User: A helix phenylalanine, met by several antibody loops at once, marks this site on an HTH-type transcriptional regulator from Cupriavidus necator.

Target: MHLSPLAHLLIAHLNELASHCGLTRTAGQILGLLYIAPRPLNADEIVFALNRSRSNISVGLKELDSWNLTQPSRTDVPRDRREYVRVPADVWISFRTLAAERKRREIDPAVAALRALRKEVGTGEDDAHLLARIDALLELLTLLGSWLDGMQRLDDEALRDAMRHGAAQERP

Starting Fv, numbered sequentially along each chain: VH: QVQLQESGPGLVKPSETLSLTCTVSGGSIDDSASLLTWIRQSPGKGLEWIGHIFGEDETYYNPSLKSRLTISIDTSKTQFSLKLSSVTAADTAIYYCVRREGEPDGIIWGQGTMVTVSS VL: DIQMTQSPSSLSASVGDRVTITCQASQDTIGSVNWYQQKPGKAPKLLIYDTDSLETGVPSRFSGSGSGTDFTFTISSLQPEDIATYFCQHMNLFGVAFGGGTKVEIK

This is the structural model for those sequences.
Amino acid sequence: MHLSPLAHLLIAHLNELASHCGLTRTAGQILGLLYIAPRPLNADEIVFALNRSRSNISVGLKELDSWNLTQPSRTDVPRDRREYVRVPADVWISFRTLAAERKRREIDPAVAALRALRKEVGTGEDDAHLLARIDALLELLTLLGSWLDGMQRLDDEALRDAMRHGAAQERP
Amino acid sequence: QVQLQESGPGLVKPSETLSLTCTVSGGSIDDSASLLTWIRQSPGKGLEWIGHIFGEDETYYNPSLKSRLTISIDTSKTQFSLKLSSVTAADTAIYYCVRREGEPDGIIWGQGTMVTVSS
Amino acid sequence: DIQMTQSPSSLSASVGDRVTITCQASQDTIGSVNWYQQKPGKAPKLLIYDTDSLETGVPSRFSGSGSGTDFTFTISSLQPEDIATYFCQHMNLFGVAFGGGTKVEIK
Repeated sequence: MHLSPLAHLLIAHLNELASHCGLTRTAGQILGLLYIAPRPLNADEIVFALNRSRSNISVGLKELDSWNLTQPSRTDVPRDRREYVRVPADVWISFRTLAAERKRREIDPAVAALRALRKEVGTGEDDAHLLARIDALLELLTLLGSWLDGMQRLDDEALRDAMRHGAAQERP
Repeated sequence: QVQLQESGPGLVKPSETLSLTCTVSGGSIDDSASLLTWIRQSPGKGLEWIGHIFGEDETYYNPSLKSRLTISIDTSKTQFSLKLSSVTAADTAIYYCVRREGEPDGIIWGQGTMVTVSS
Repeated sequence: DIQMTQSPSSLSASVGDRVTITCQASQDTIGSVNWYQQKPGKAPKLLIYDTDSLETGVPSRFSGSGSGTDFTFTISSLQPEDIATYFCQHMNLFGVAFGGGTKVEIK
């Protein structure tokens, strides 16, 4: 691996960011390690790098796989049958993946649940306030979901421009 | 089953190079499944990590010692070594070699060897 | 470069007392925190690894806990044979750091 002595500081900061995105501490540490590593790593190397048990590392790798944040990788070493994993060198790919997964895990289920609840609400006067509140939440979450989907369709330059100019600029 | 034994001179003169060898018996020392560490203990500083080698050539050193420090491995002799140049009295300590293999509880310590830096 | 601050530096307790030792890391830890027992003239002996896992053959009165920067080692009921110096250790591939030690005595 041949990493800088500062590697643990960077991994700690990346883990803190990852935990705010919903990853466990173990998964965040693995993600941070894989991001700074100059090559793909196998499970044994991750166990030694983080000094964690193989079972903890296996759970964390399965979590990262479930988020689509890791990819299997081929080794060039002859007769090495160990499974290697990597993350994209381009951090924007990981950012987009996290955004898409948060939409899938949080926003989409909330919209589905609110739509199902809306179907159960009556049509009397006493029901109008509840419907209005549900519809306001559906509008917000649907717009947020569409905005996140729109971000995924931008190329990297356009996405960077959108983030620089965001809500801080007004259209006349 | 894996055992570690430190060897080297117990007395080293100031400004010279401290050289220690750790002999590993009952296991291999050149695969990615082992981490070979030097640690020292002194009354003034307690337990202090010196550095370690992972595999054959991947070394990590304590920044306070890095400029004077070389850790190397000789797989043909199942040994790894420590060289610390320009020693002073502050380098007087018990020196331990430590191997970690497999799970985090696979830690094996040598018995330690006393090194005194004195004129 | 991570540093471990261990407290107290010494303590006296009666047989059967609960003993608590703490270590604070200078920054969020990446890797495991281990706990060692050392008796005079001997190499440190691993008691707890990976924060809270008990090493084989170690009595269940020893335990560890913590996360992030704050780690705790506990002896639930102090025994006479537990007189020793105890050390925390943070360890990963990039470095190893030890606490200053806690000398435990029976009063």

Model: That is target Phe48. All structures and effects described here come from a prediction model and may not reflect real binding.

User: Is aspartate in place of VL Gly31 tolerated without loss of affinity?

Model: No, predicted affinity falls sharply. The glycine only grazes target Gln29, Leu50, Asn51 and Arg52, and the variant has no reliable pose. A side chain may be hard to accommodate in these surroundings.

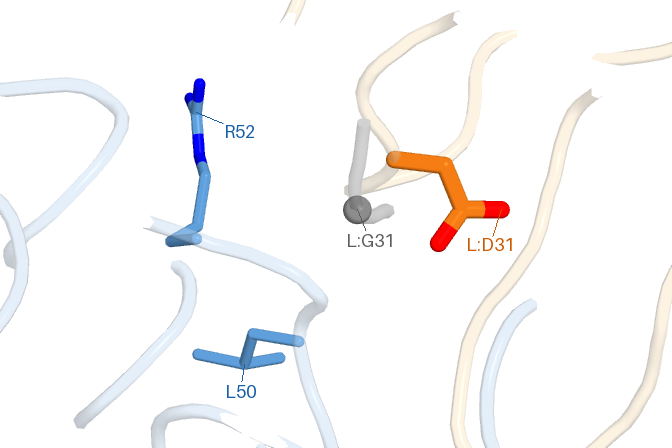
Aspartate in place of VL Gly31 near target Leu50 and Arg52, with the old residue gray, the new orange and the target blue. These views use one predicted model apiece and draw its polar contacts as dashes; the discussion ignores those that don't recur across predictions.

User: Quick check on serine in place of VL Phe94: gain, loss, or wash?

Model: A large predicted loss. The ring sits against target Leu3, Ala7, His8 and Ile11. Serine leaves the docking uncertain, probably because it cannot cover this mostly hydrophobic patch.

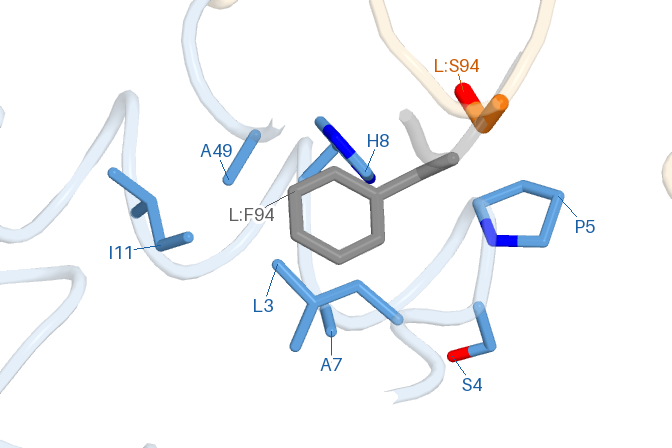
Serine in place of VL Phe94, with target Leu3, Ala7, His8 and Ile11.

User: Is binding preserved, improved, or reduced with leucine in place of VH Tyr60 and serine in place of both VH Arg100 and VL Gly31?

Model: Greatly reduced, the model predicts. Tyr60 hydrogen-bonds to the target's Leu3 backbone, and Arg100 to its Val47 backbone and Asn51. Those bonds are probably lost, but no dependable complex emerges and no single substitution can be blamed.

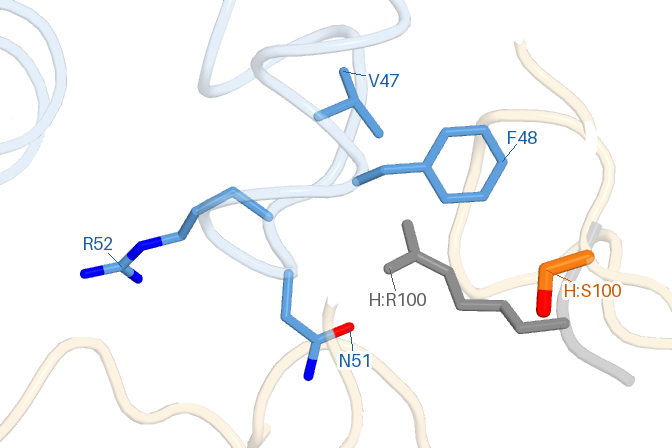
Serine in place of VH Arg100, with target Val47, Phe48 and Asn51.

User: Is threonine in place of VL Asp50 tolerated?

Model: No, expected affinity drops steeply. The aspartate forms a salt bridge with target Arg52 and a hydrogen bond with Asn56. Neutral threonine yields no convincing pose, suggesting the charge matters.

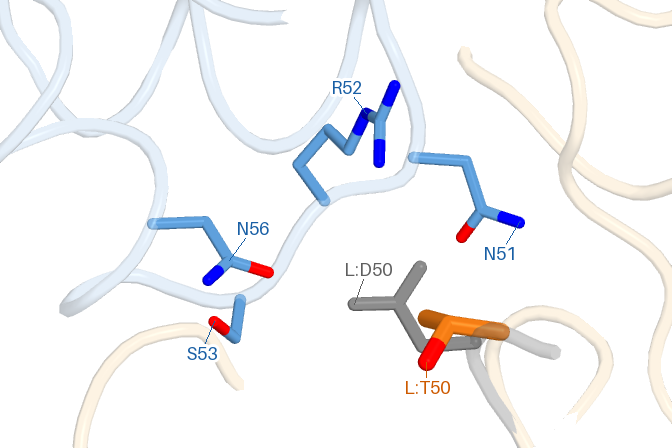
Threonine in place of VL Asp50, with target Arg52 and Asn56.

User: Glutamine in place of VH Asp57, glycine in place of VL Asp50 and phenylalanine in place of VL Leu93: gain, loss, or wash?

Model: A heavy computed loss, with uncertain placement. Asp57 only brushes target His2, while Leu93 rests against target Met1 and Ala49. Removing Asp50's salt bridge could suffice, so phenylalanine's own effect is unknown.

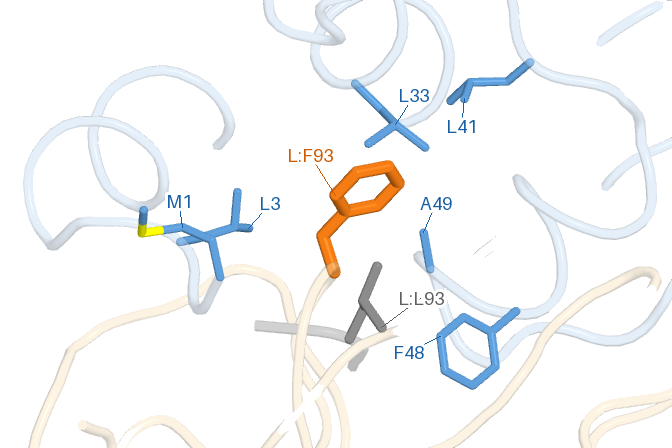
Phenylalanine in place of VL Leu93, with target Met1, Phe48 and Ala49.

User: How does binding fare with phenylalanine in place of VH Ala33, glutamine in place of VL Asp50 and tyrosine in place of VL Phe94?

Model: It is predicted to be much reduced, with no trustworthy pose. The design adds bulk near target Phe48, removes the charge facing Arg52 and brings a hydroxyl to the hydrophobic patch. Any of these could contribute.

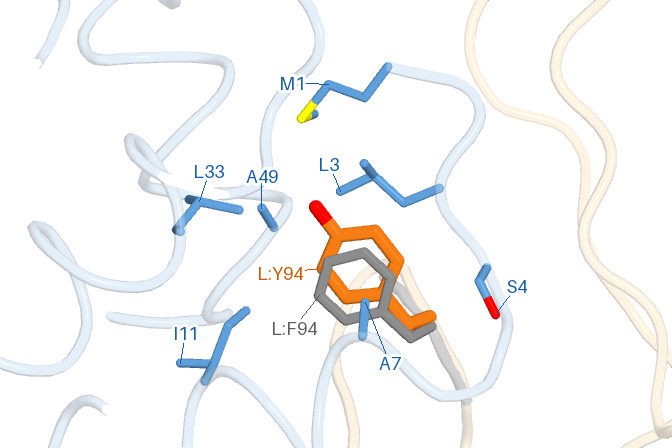
Tyrosine in place of VL Phe94, overlaid on the earlier pose, with target Leu3, Ile11 and Leu33.

User: Does affinity survive threonine in place of VH Tyr60 and methionine in place of both VH Arg100 and VH Glu101?

Model: No, modelled affinity is far lower and the pose unresolved. Glu101 hardly meets target Phe48, but methionine cannot reproduce Arg100's side-chain hydrogen bonds, and threonine probably lacks tyrosine's reach.

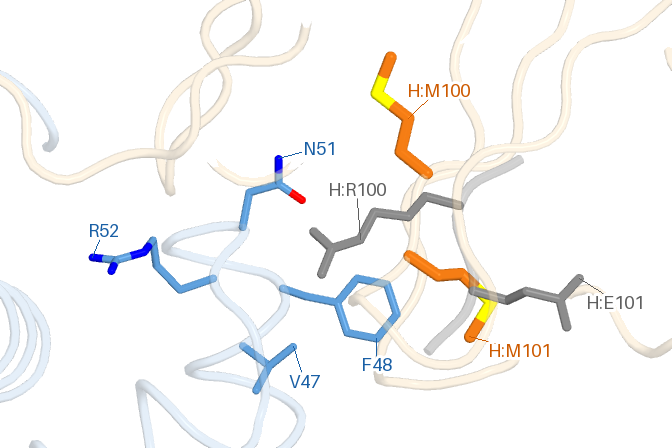
Methionine in place of VH Arg100 and Glu101, overlaid on the earlier pose, with target Val47, Phe48 and Asn51.

User: Isoleucine in place of VH Tyr60, alone: gain, loss, or wash?

Model: A predicted loss. Isoleucine has no hydroxyl for the target Leu3 backbone and merely skims that residue. Contacts with target Leu9, Gln29 and Arg54 also disappear, so tyrosine may help position the whole Fv.

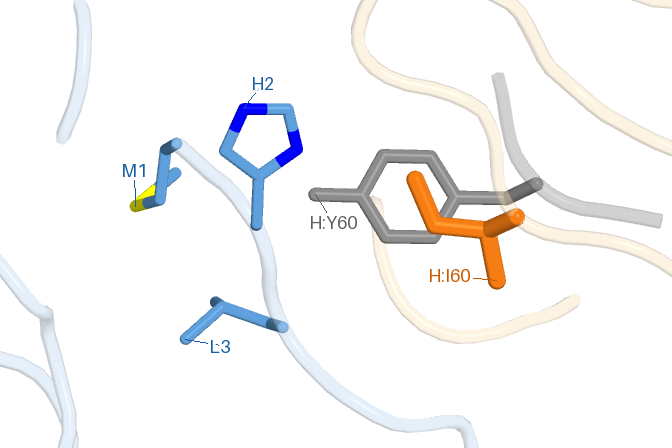
Isoleucine in place of VH Tyr60, with target Met1, His2 and Leu3.

User: Is binding preserved, improved, or reduced with lysine in place of VH Glu103, threonine in place of VL Ser32 and aspartate in place of VL Leu93?

Model: Sharply reduced in the prediction, without a credible pose. Glu103 hydrogen-bonds to the target Arg54 backbone, and Ser32 to target Asn51. Lysine might repel that arginine, while aspartate puts charge into leucine's nonpolar contacts, but their effects cannot be separated.

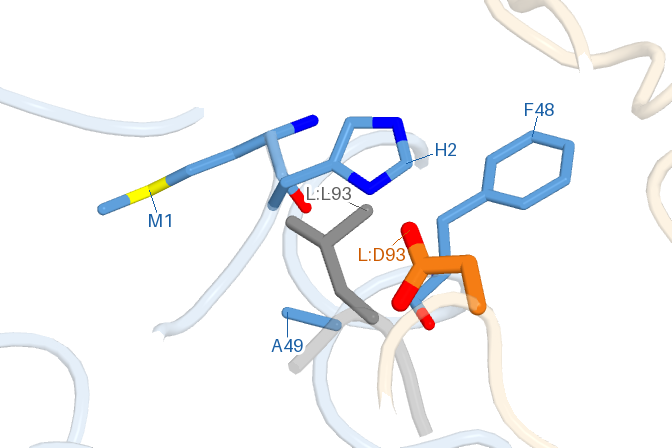
Aspartate in place of VL Leu93, with target Met1 and Ala49.

User: Is isoleucine in place of VL Gly31 tolerated?

Model: No, computed affinity falls a long way, and the docking is unreliable. A branched, nonpolar side chain may fit poorly beside target Gln29 and Arg52, though glycine's faint contacts do not settle the cause.

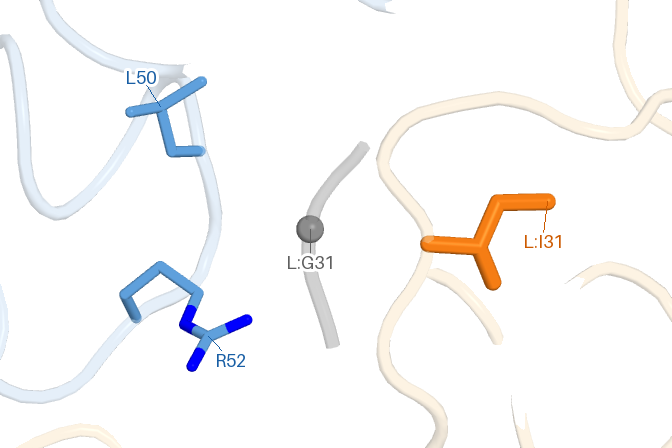
Isoleucine in place of VL Gly31, with target Leu50 and Arg52.

User: Isoleucine in place of VH Leu35, asparagine in place of VH Glu58 and alanine in place of VL Ile30: gain, loss, or wash?

Model: A large expected loss, with no settled pose. Leu35 contacts target Phe48, Glu58 bonds to the target's Met1 and His2 backbone, and Ile30 lies against target His8, Ile11, Ala12 and Gln29. Alanine may leave a gap, although it is not tested alone.

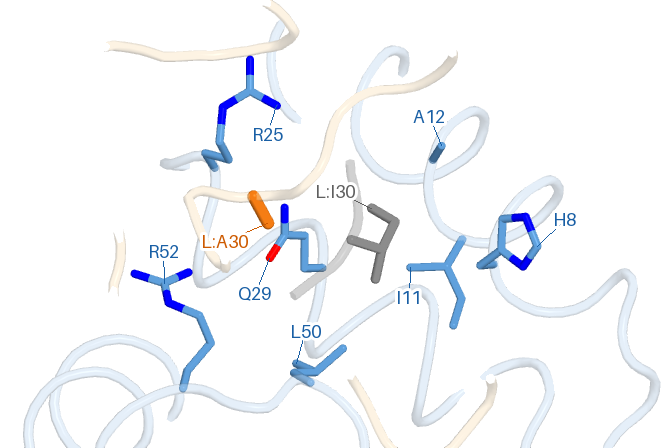
Alanine in place of VL Ile30, overlaid on the earlier pose, with target His8, Ile11, Ala12 and Gln29.

User: Is binding preserved, improved, or reduced with serine in place of VH Gly102?

Model: Improved, by prediction. Glycine scarcely reaches target Val47 and Phe48. Serine fits against both and hydrogen-bonds to target Asp44 and Arg54, which plausibly outweighs losing VH Glu103's bond to the Arg54 backbone. This replaces the start as the working design.

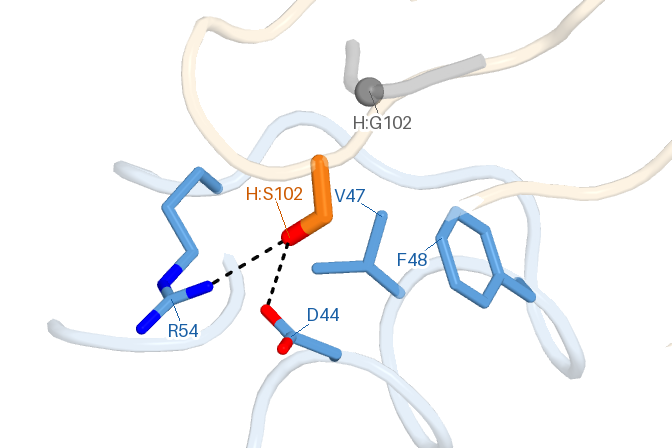
Serine in place of VH Gly102, with target Asp44, Val47, Phe48 and Arg54.

User: Does the working design tolerate glycine in place of VH Ser34, aspartate in place of VH Glu58 and leucine in place of VL Ile30?

Model: Yes, and predicted affinity even improves. Position 34 still only grazes target Phe48, and Asp58 keeps glutamate's bonds. Leu30 trades contact with target Leu50 for Ala12, and its backbone hydrogen-bonds to target Gln29 and Arg52. The loop may sit better, though some VH packing on target Phe48 goes. All three substitutions carry forward, with no separate credit.

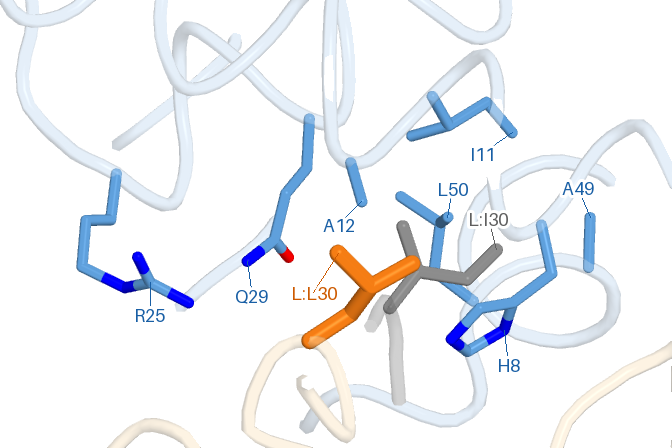
Leucine in place of VL Ile30, with target His8, Ile11, Ala12 and Gln29.

User: In VL, aspartate in place of Gly31, lysine in place of Ser53 and tryptophan in place of Phe94: gain, loss, or wash?

Model: A predicted gain, and all three join the working design. Asp31 forms a salt bridge with target Arg25 and a hydrogen bond with Gln29. Lys53 reaches the target's Ser53, where its predecessor has no lasting contact. Trp94 keeps phenylalanine's contacts and adds target Leu33 and Ala49. Since Asp31 alone fares badly in the starting design, its effect apparently depends on other substitutions.

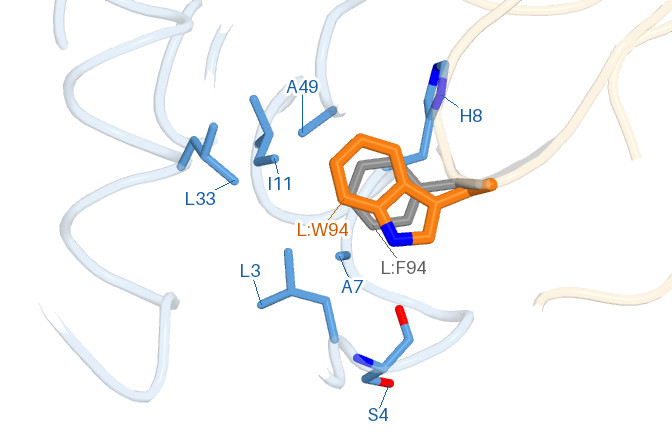
Tryptophan in place of VL Phe94, with target Leu3, Ile11, Leu33 and Ala49.

User: Which design is best overall?

Model: That last one, predicted to bind far better than the start. It carries VH Gly34, Asp58 and Ser102, and VL Leu30, Asp31, Lys53 and Trp94.

Final design: VH: QVQLQESGPGLVKPSETLSLTCTVSGGSIDDSAGLLTWIRQSPGKGLEWIGHIFGEDDTYYNPSLKSRLTISIDTSKTQFSLKLSSVTAADTAIYYCVRRESEPDGIIWGQGTMVTVSS VL: DIQMTQSPSSLSASVGDRVTITCQASQDTLDSVNWYQQKPGKAPKLLIYDTDKLETGVPSRFSGSGSGTDFTFTISSLQPEDIATYFCQHMNLWGVAFGGGTKVEIK

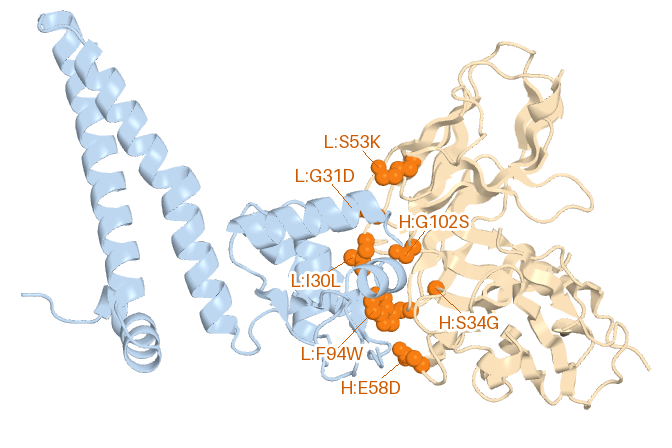
The final complex, with the target pale blue, the binder pale orange and side chains differing from the start as orange spheres.

User: What does this target want from a binder?

Model: The predictions favor a large aromatic at VL 94 and a sizeable aliphatic at VL 30, covering the patch around target His8 and Ile11, with VL Leu93 against target Met1 and Ala49. They favor acids facing arginines: VL Asp50 for target Arg52 and, in the final context, VL Asp31 for target Arg25. VH supplies hydrogen bonds: Tyr60 and an acid at 58 to the target's N-terminal backbone, Arg100 to target Asn51, and a small hydroxyl side chain at 102 to target Asp44 and Arg54.

They disfavor neutralizing VL Asp50, shrinking VL 94, making VH 60 aliphatic, or enlarging VL Gly31 alone in the starting design.